# Editing a minibinder against UPF0102 protein TheveDRAFT_0412

The starting design is a helical minibinder of 83 residues that lies against UPF0102 protein TheveDRAFT_0412 from Thermanaerovibrio. All structures and effects on binding here are computed, and none has been tested experimentally.

Target sequence: MAGSGSSRGAMGERMGAEYLSQMGWRVLERNVRYPFGEIDIVAQDGSELVFVEVRLRRSNPFQEAADTVGPRKIRRLEMAARAFAESRGFRGSYRIDLLAIDEGPSGFRFELYRDITGG

Starting design: DEEEIAKEILKLKKKFVRLIPEAIKEVKDDEFKKYLKKMYKSFLKLFKDFIKNESLEELKRRVERFVELLEEIIEFILEERQQ

Backbone model:
């Protein structure tokens, strides 16, 4: 959902950025867009650059958030990650993570899926 | 060894320089064209700034990343035209 500052997409990214910061990561940028893809959050976990896809959804015990990220989305994330790393002259390692935020009756549950591109 | 790395870099540079104008021609969206032109300028800057920053191995890695990204962009452009 796009178009307002209080949309669920914007809420998810804000919640995700707060969660990652509390984990000790340094959030560098949000909502990085390219013609071929976009990155919700760019962060650093120590010296490693981490590109984070945020998925805010209602809790579903029969479907993992990672199952909702298909090969096409992964390719677009990889393209955007390469573009970002090169634009900043970043020479270190980087990875792409998925941050799932599941909304249930008792609140939000956060789950980080590390390195979803397989390398 | 350094001679071989330099030859590989030049081969990749020639490939990028050949492909980037074709990608720009294939794209109709003005923002996408603008991005590709900026990408080209950034690519050429690698060679202008080389002595300042990098070993030949690092330059090769960066050139490879530009070529790989451009190849993926071209594939993306072709796939979008099927939509």
């Amino acid at each position: 959902m796009a178009g307002s500052g209080s949309s669920r997409g914007a809420m998810g990214e804000r919640m995700g950025a707060e969660y990652l910061s509390q984990m000790g990561w340094r959030v560098l940028e949000r909502n990085v867009r390219y013609p071929f893809g976009e990155i919700d959050i760019v962060a650093q976990d120590g010296s490693e650059l981490v590109f984070v896809e945020v998925r805010l959804r209602r809790s579903n015990p029969f479907q993992e958030a990672a199952d909702t990220v298909g090969p096409r989305k992964i390719r677009r994330l990889e393209m955007a990650a390469r573009a970002f790393a090169e634009s900043r002259g970043f020479r270190g390692s980087y990875r792409i993570d998925l941050l799932a935020i599941d909304e249930g009756p008792s609140g939000f549950r956060f789950e980080l899926y590390r390195d979803i591109t397989g390398g | 060894d350094e001679e071989e790395i330099a030859k590989e870099i030049l081969k990749l540079k020639k490939k990028f320089v050949r492909l980037i104008p074709e990608a720009i021609k294939e794209v109709k969206d003005d923002e996408f064209k603008k991005y590709l032109k900026k990408m080209y300028k950034s690519f050429l800057k690698l060679f202008k700034d080389f002595i300042k920053n990098e070993s030949l191995e690092e330059l090769k890695r960066r050139v490879e990343r530009f070529v790989e990204l451009l190849e993926e962009i071209i594939e993306f452009i072709l796939e979008e035209r099927q939509q």

From the binder's second helix, F32 and Y35 rest on the target's P35–F36 loop. Its third helix runs along a target helix, setting L69, I73 and F76 against target M79, while its glutamates pair with target R75, R76 and R91. Each step edits the incumbent, the best design so far, and is judged against it.

## Step 1: R61W

Does R61W confer improved recognition of the target? Yes, predicted recognition improves greatly. The arginine, in the third helix, has no steady partner, whereas tryptophan packs on target R91. Its broad ring probably suits arginine's long, flat side chain, outweighing a lost hydrogen bond from binder R65 to the backbone of target F90. The edit is kept.

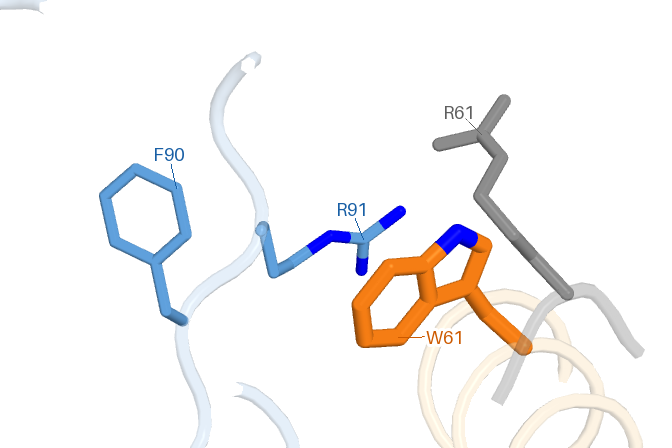
R61W near target F90 and R91, with the old side chain gray, the new one orange and target residues blue. In every panel, a dashed line is a polar contact in that particular model; the text goes by what most predictions agree on, which may be fewer bonds.

## Step 2: Y35W

Would you expect Y35W to loosen this binder's hold on the target? Yes, the modelled hold loosens. Either ring packs on target Y34, P35 and F36, but binder F32 and F76 now lose target F36, and F76 picks up target R72 and R75. The larger ring may crowd its neighbours in this design, so tyrosine stays.

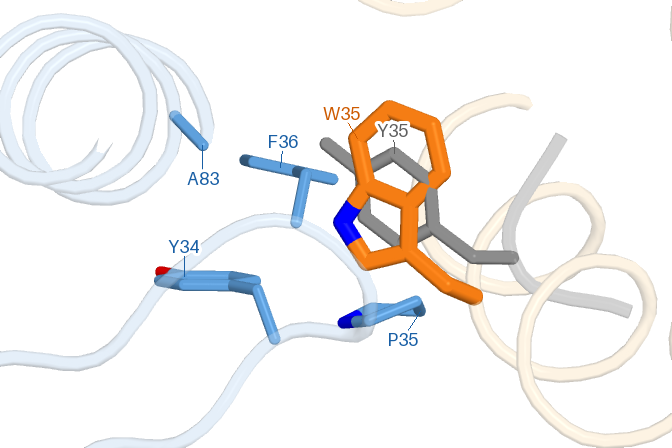
Y35W beside target Y34, P35, F36 and A83.

## Step 3: W61H and E68D

Does the binder bind the target better with W61H and E68D? No, it is predicted to bind worse. Histidine loses the packing on target R91, while position 68 only grazes target R82 before and after. Binder E80 also loses a salt bridge to target R72. The smaller ring is a plausible cause, though the edits are not separated. Both are dropped.

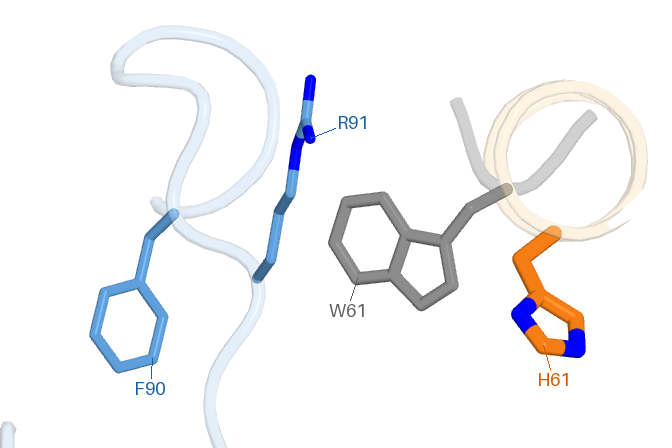
W61H near target F90 and R91.

## Step 4: F32I and F76G

Do F32I and F76G improve recognition? No, computed recognition is far worse, with no reliable placement of the binder. F32 had covered target P35 and F36, and F76 had covered target F36, R76 and M79. Removing both rings probably strips the nonpolar core, and glycine can also destabilize a helix. Neither edit survives.

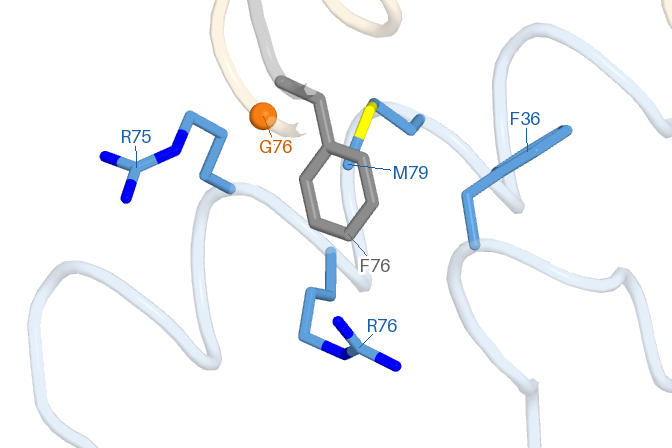
F76G amid target F36, R75, R76 and M79.

## Step 5: F66K and L69V

Would you expect F66K and L69V to loosen the hold? No, the prediction is that they tighten it. Lysine keeps phenylalanine's packing on target E86 and adds a salt bridge, a natural match for an acid. Leucine had packed on target A83, and the shorter valine meets R82 and E86 as well.

Binder W61 spreads onto target G89 and F90. Meanwhile, binder R62 and E75 lose their salt bridges to target E86 and R75, and binder I73 leaves target M79. The pair shares the credit and enters the incumbent.

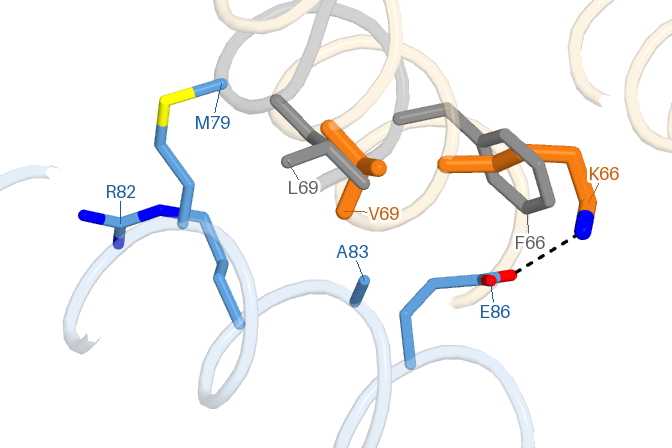
L69V and F66K with target M79, R82, A83 and E86.

## Step 6: F76Q

Does the binder bind better with F76Q? No, far worse in the model. Phenylalanine spans target F36, R75, R76 and M79, but glutamine retains only M79, and binder E80's bridge to target R72 goes too. A flexible, polar side chain apparently cannot replace the ring, which stays.

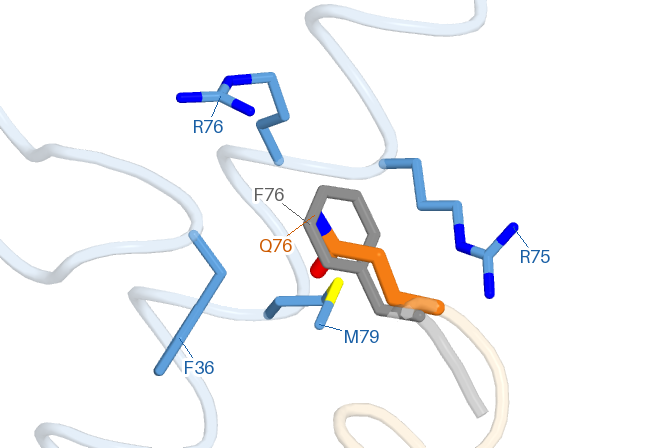
F76Q with target F36, R75, R76 and M79.

## Step 7: E58A

Does E58A confer improved recognition? No; predicted recognition is essentially unaffected. Alanine gives up a salt bridge and merely brushes target R91. That bridge seems dispensable, perhaps because binder W61 already engages the arginine. The incumbent stands.

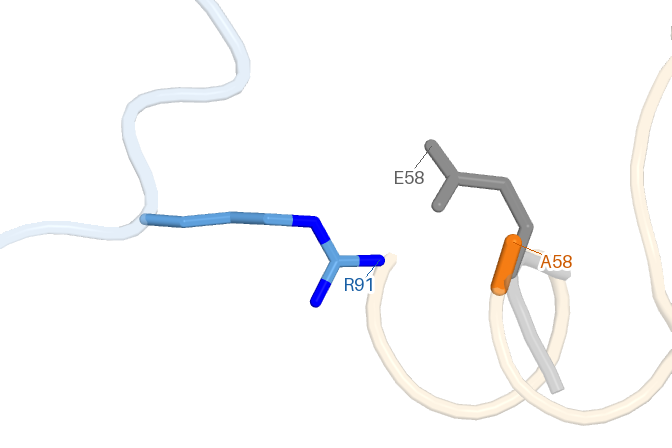
E58A beside target R91.

## Step 8: F76Y

Would you expect F76Y to loosen the hold? No, the computed hold is about the same. Tyrosine loses target R76 but still packs on F36, R75 and M79. Set beside glutamine, this suggests that the ring matters and an added hydroxyl is tolerated. Phenylalanine remains.

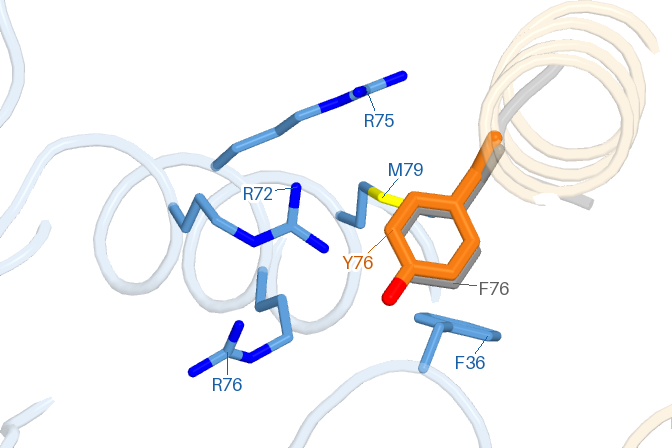
F76Y among target F36, R72, R75, R76 and M79.

## Step 9: I73L

Is binding better with I73L? No, it is predicted to be about the same. Both nonpolar isomers pack on target F36. Binder F76 loses that residue, and binder E72 comes near the like-charged target E78, with no evident net cost. Isoleucine stays.

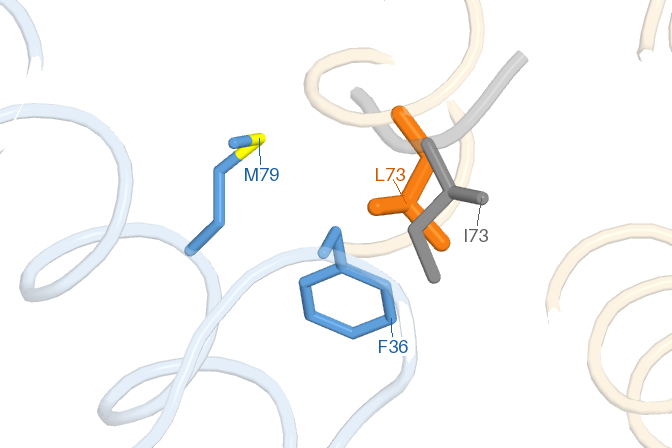
I73L near target F36 and M79.

## Step 10: V69Q

Does V69Q improve recognition? No, modelled recognition worsens sharply. Valine fits against target R82, A83 and E86, which glutamine hardly reaches, and binder W61 loses target F90. Since leucine also packed here, the site seems to prefer a branched, nonpolar side chain. Valine is retained.

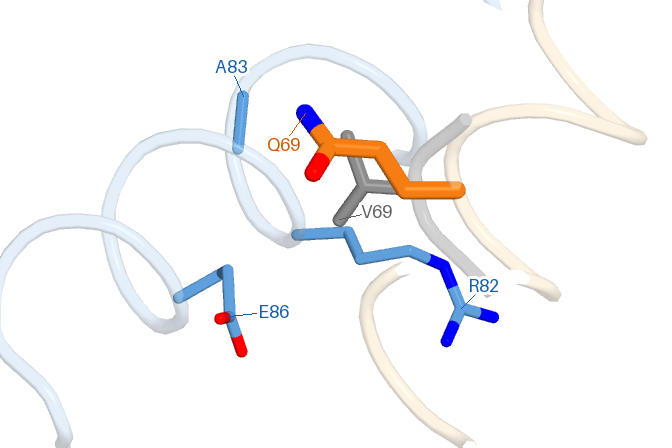
V69Q with target R82, A83 and E86.

## Step 11: E72Q and Q83E

Would you expect E72Q and Q83E to loosen the hold? No, the predicted hold is much the same. Glutamine 72 still packs on target M79 and trades the salt bridge to target R82 for packing and a hydrogen bond, which may compensate. At the binder's tail, position 83 loses a faint touch on target R72, and binder E80 loses its bridge there. Neither edit is adopted.

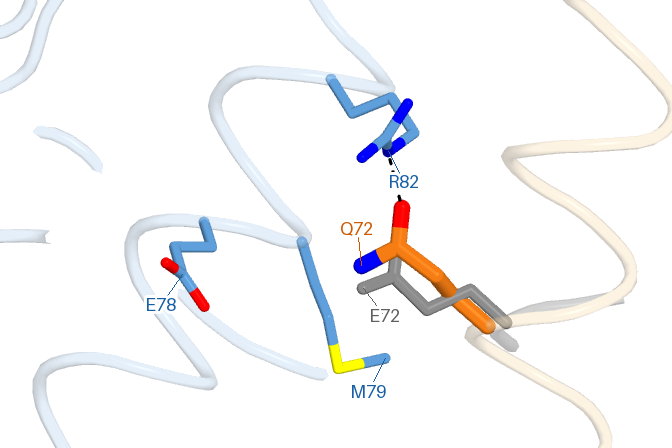
E72Q beside target E78, M79 and R82.

## Step 12: E80H

Does the binder bind better with E80H? No, the prediction is worse. Glutamate pairs with target R72, while histidine only skims target R76. That bridge vanished without a net penalty in step 11, so what counts may be negative charge near these arginines more than any one pairing. E80 stays.

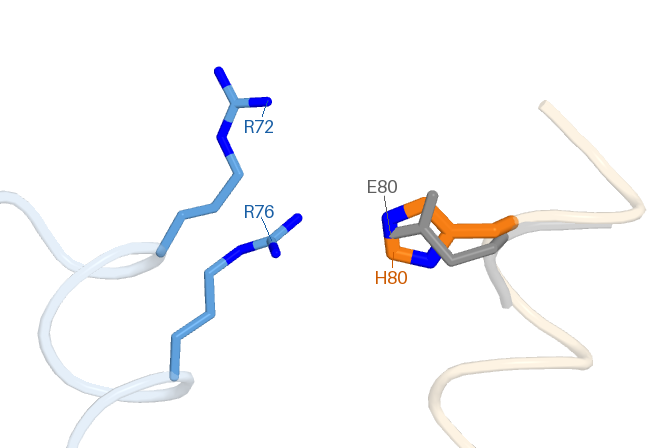
E80H near target R72 and R76.

## Step 13: R62E and Q83L

Do R62E and Q83L confer improved recognition? No, computed recognition worsens. The original residues only brush target E86 and R72, respectively, and their replacements have no steady partners. Binder W61 also loses target F90. An acid near target E86 could be unfavorable, but these contacts explain little. Both edits are discarded.

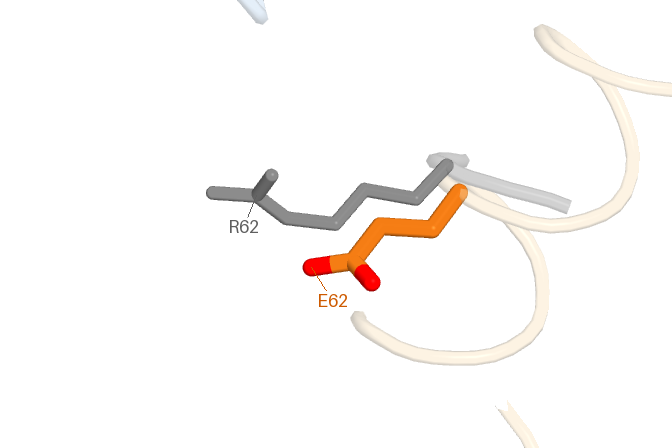
R62E, with no target residue close enough to be drawn.

## Step 14: E31L and E58Y

Would you expect E31L and E58Y to loosen the hold? Yes, it loosens in the model. In the second helix, leucine has less contact with target P35 than glutamate did. Tyrosine replaces the salt bridge to target R91 with packing, and binder R62 gains target G89. Alanine gave up that bridge harmlessly, so its loss alone is an unlikely explanation. The incumbent is unchanged.

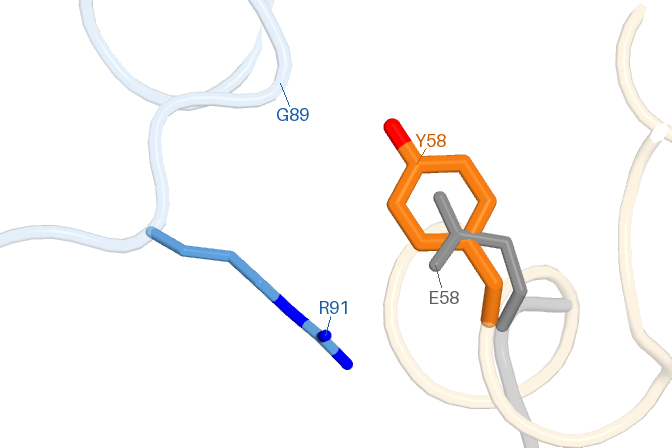
E58Y near target G89 and R91.

## Step 15: Y35H and K66R

Does the binder bind better with Y35H and K66R? No, predicted binding is far worse, and no trustworthy complex emerges. Tyrosine had covered target Y34, P35 and F36, and lysine had paired with target E86. Histidine is smaller and more polar, while arginine keeps the charge but changes the shape. Either could be responsible, and both are dropped.

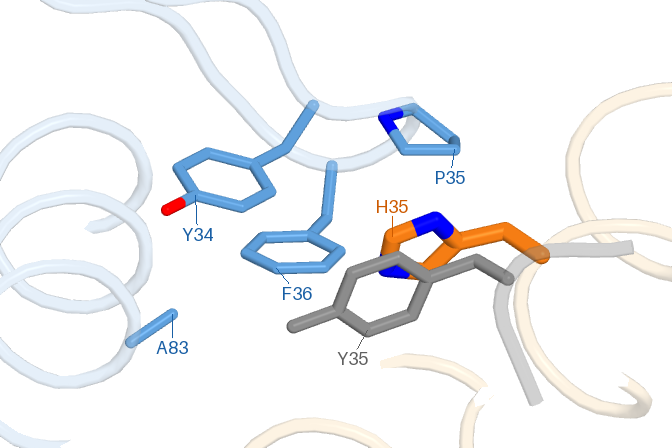
Y35H beside target Y34, P35, F36 and A83.

## Step 16: W61D

Does W61D improve recognition? No, predicted recognition declines. Tryptophan lies across target G89, F90 and R91. Aspartate offers only a salt bridge to R91, while binder E58 loses its own. Binder R65 regains its hydrogen bond to the target F90 backbone, but broad packing seems worth more here. Tryptophan stays.

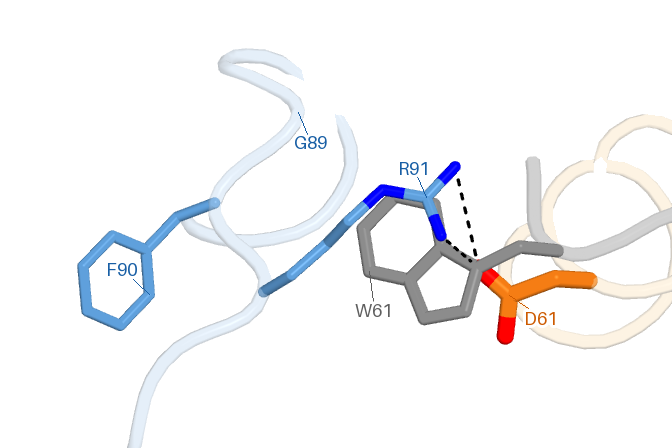
W61D with target G89, F90 and R91.

## Step 17: Y35W

Would you expect Y35W to loosen this incumbent's hold? No, the computed hold tightens. Tryptophan again keeps tyrosine's contacts with target Y34, P35 and F36. This time binder F32 and F76 lose nothing and binder I77 gains target F36, although binder W61 and V69 lose target F90 and A83, respectively.

The design differs from that of step 2 only by F66K and L69V, which may seat the binder so that the larger ring fits. The edit is carried forward.

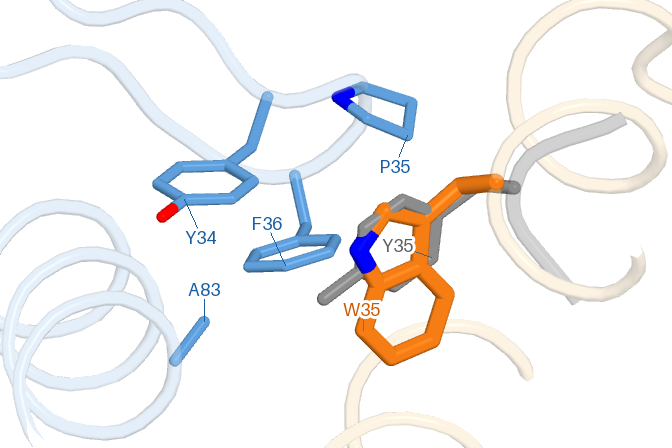
Y35W against target Y34, P35, F36 and A83.

## Step 18: I73V

Is binding better with I73V? No, about the same in the model. Valine preserves isoleucine's packing on target F36 and M79. Binder V69 regains target A83 as binder I77 loses target F36. Modest changes in nonpolar shape appear tolerable at 73, and isoleucine remains.

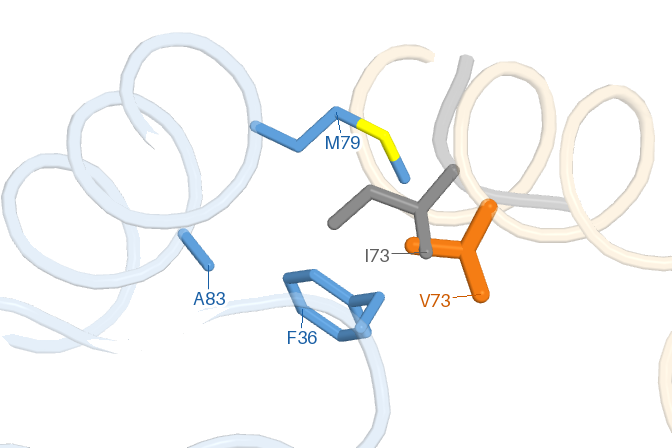
I73V near target F36, M79 and A83.

## Step 19: E31D and M39Q

Do E31D and M39Q confer improved recognition? No; predicted recognition hardly changes. Before and after, these second-helix positions only graze target P35 and E86, respectively, which probably explains the indifference. Neither edit is kept.

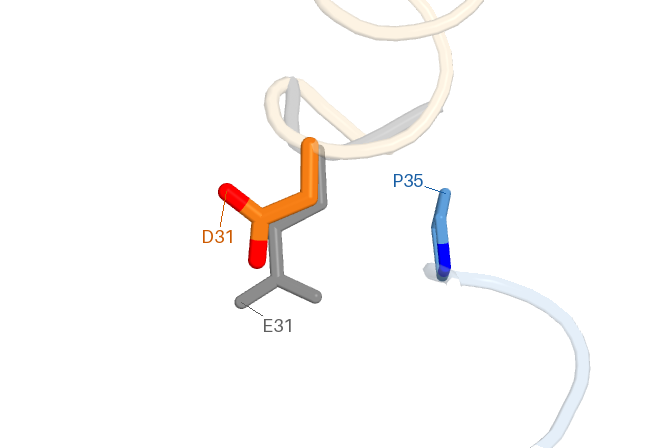
E31D beside target P35.

## What this target wants

The best design carries Y35W, R61W, F66K and L69V. Its modelled interface is confident, and it is predicted to bind far better than the start.

Final design: DEEEIAKEILKLKKKFVRLIPEAIKEVKDDEFKKWLKKMYKSFLKLFKDFIKNESLEELKWRVERKVEVLEEIIEFILEERQQ

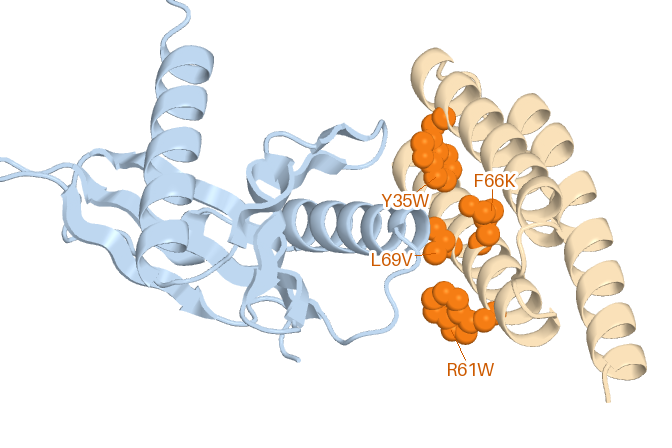
The final complex, with the target pale blue, the binder pale orange and side chains that differ from the start as orange spheres.

The predictions favor a nonpolar core around target P35, F36 and M79. The binder supplies it with F32, an aromatic at 35, isoleucine, leucine or valine at 73, and phenylalanine or tyrosine at 76. Tryptophan at 35 is favored only alongside K66 and V69, a pair that meets target R82 and E86.

At the ends of the interface, they favor binder W61 against target R91 and an acid at binder 80 near target R72 and R76. The salt bridges from binder 58 and 72 appear negotiable. They disfavor glutamine at 69 or 76, histidine at 80, and trading the broad ring at 61 for a small polar or charged side chain.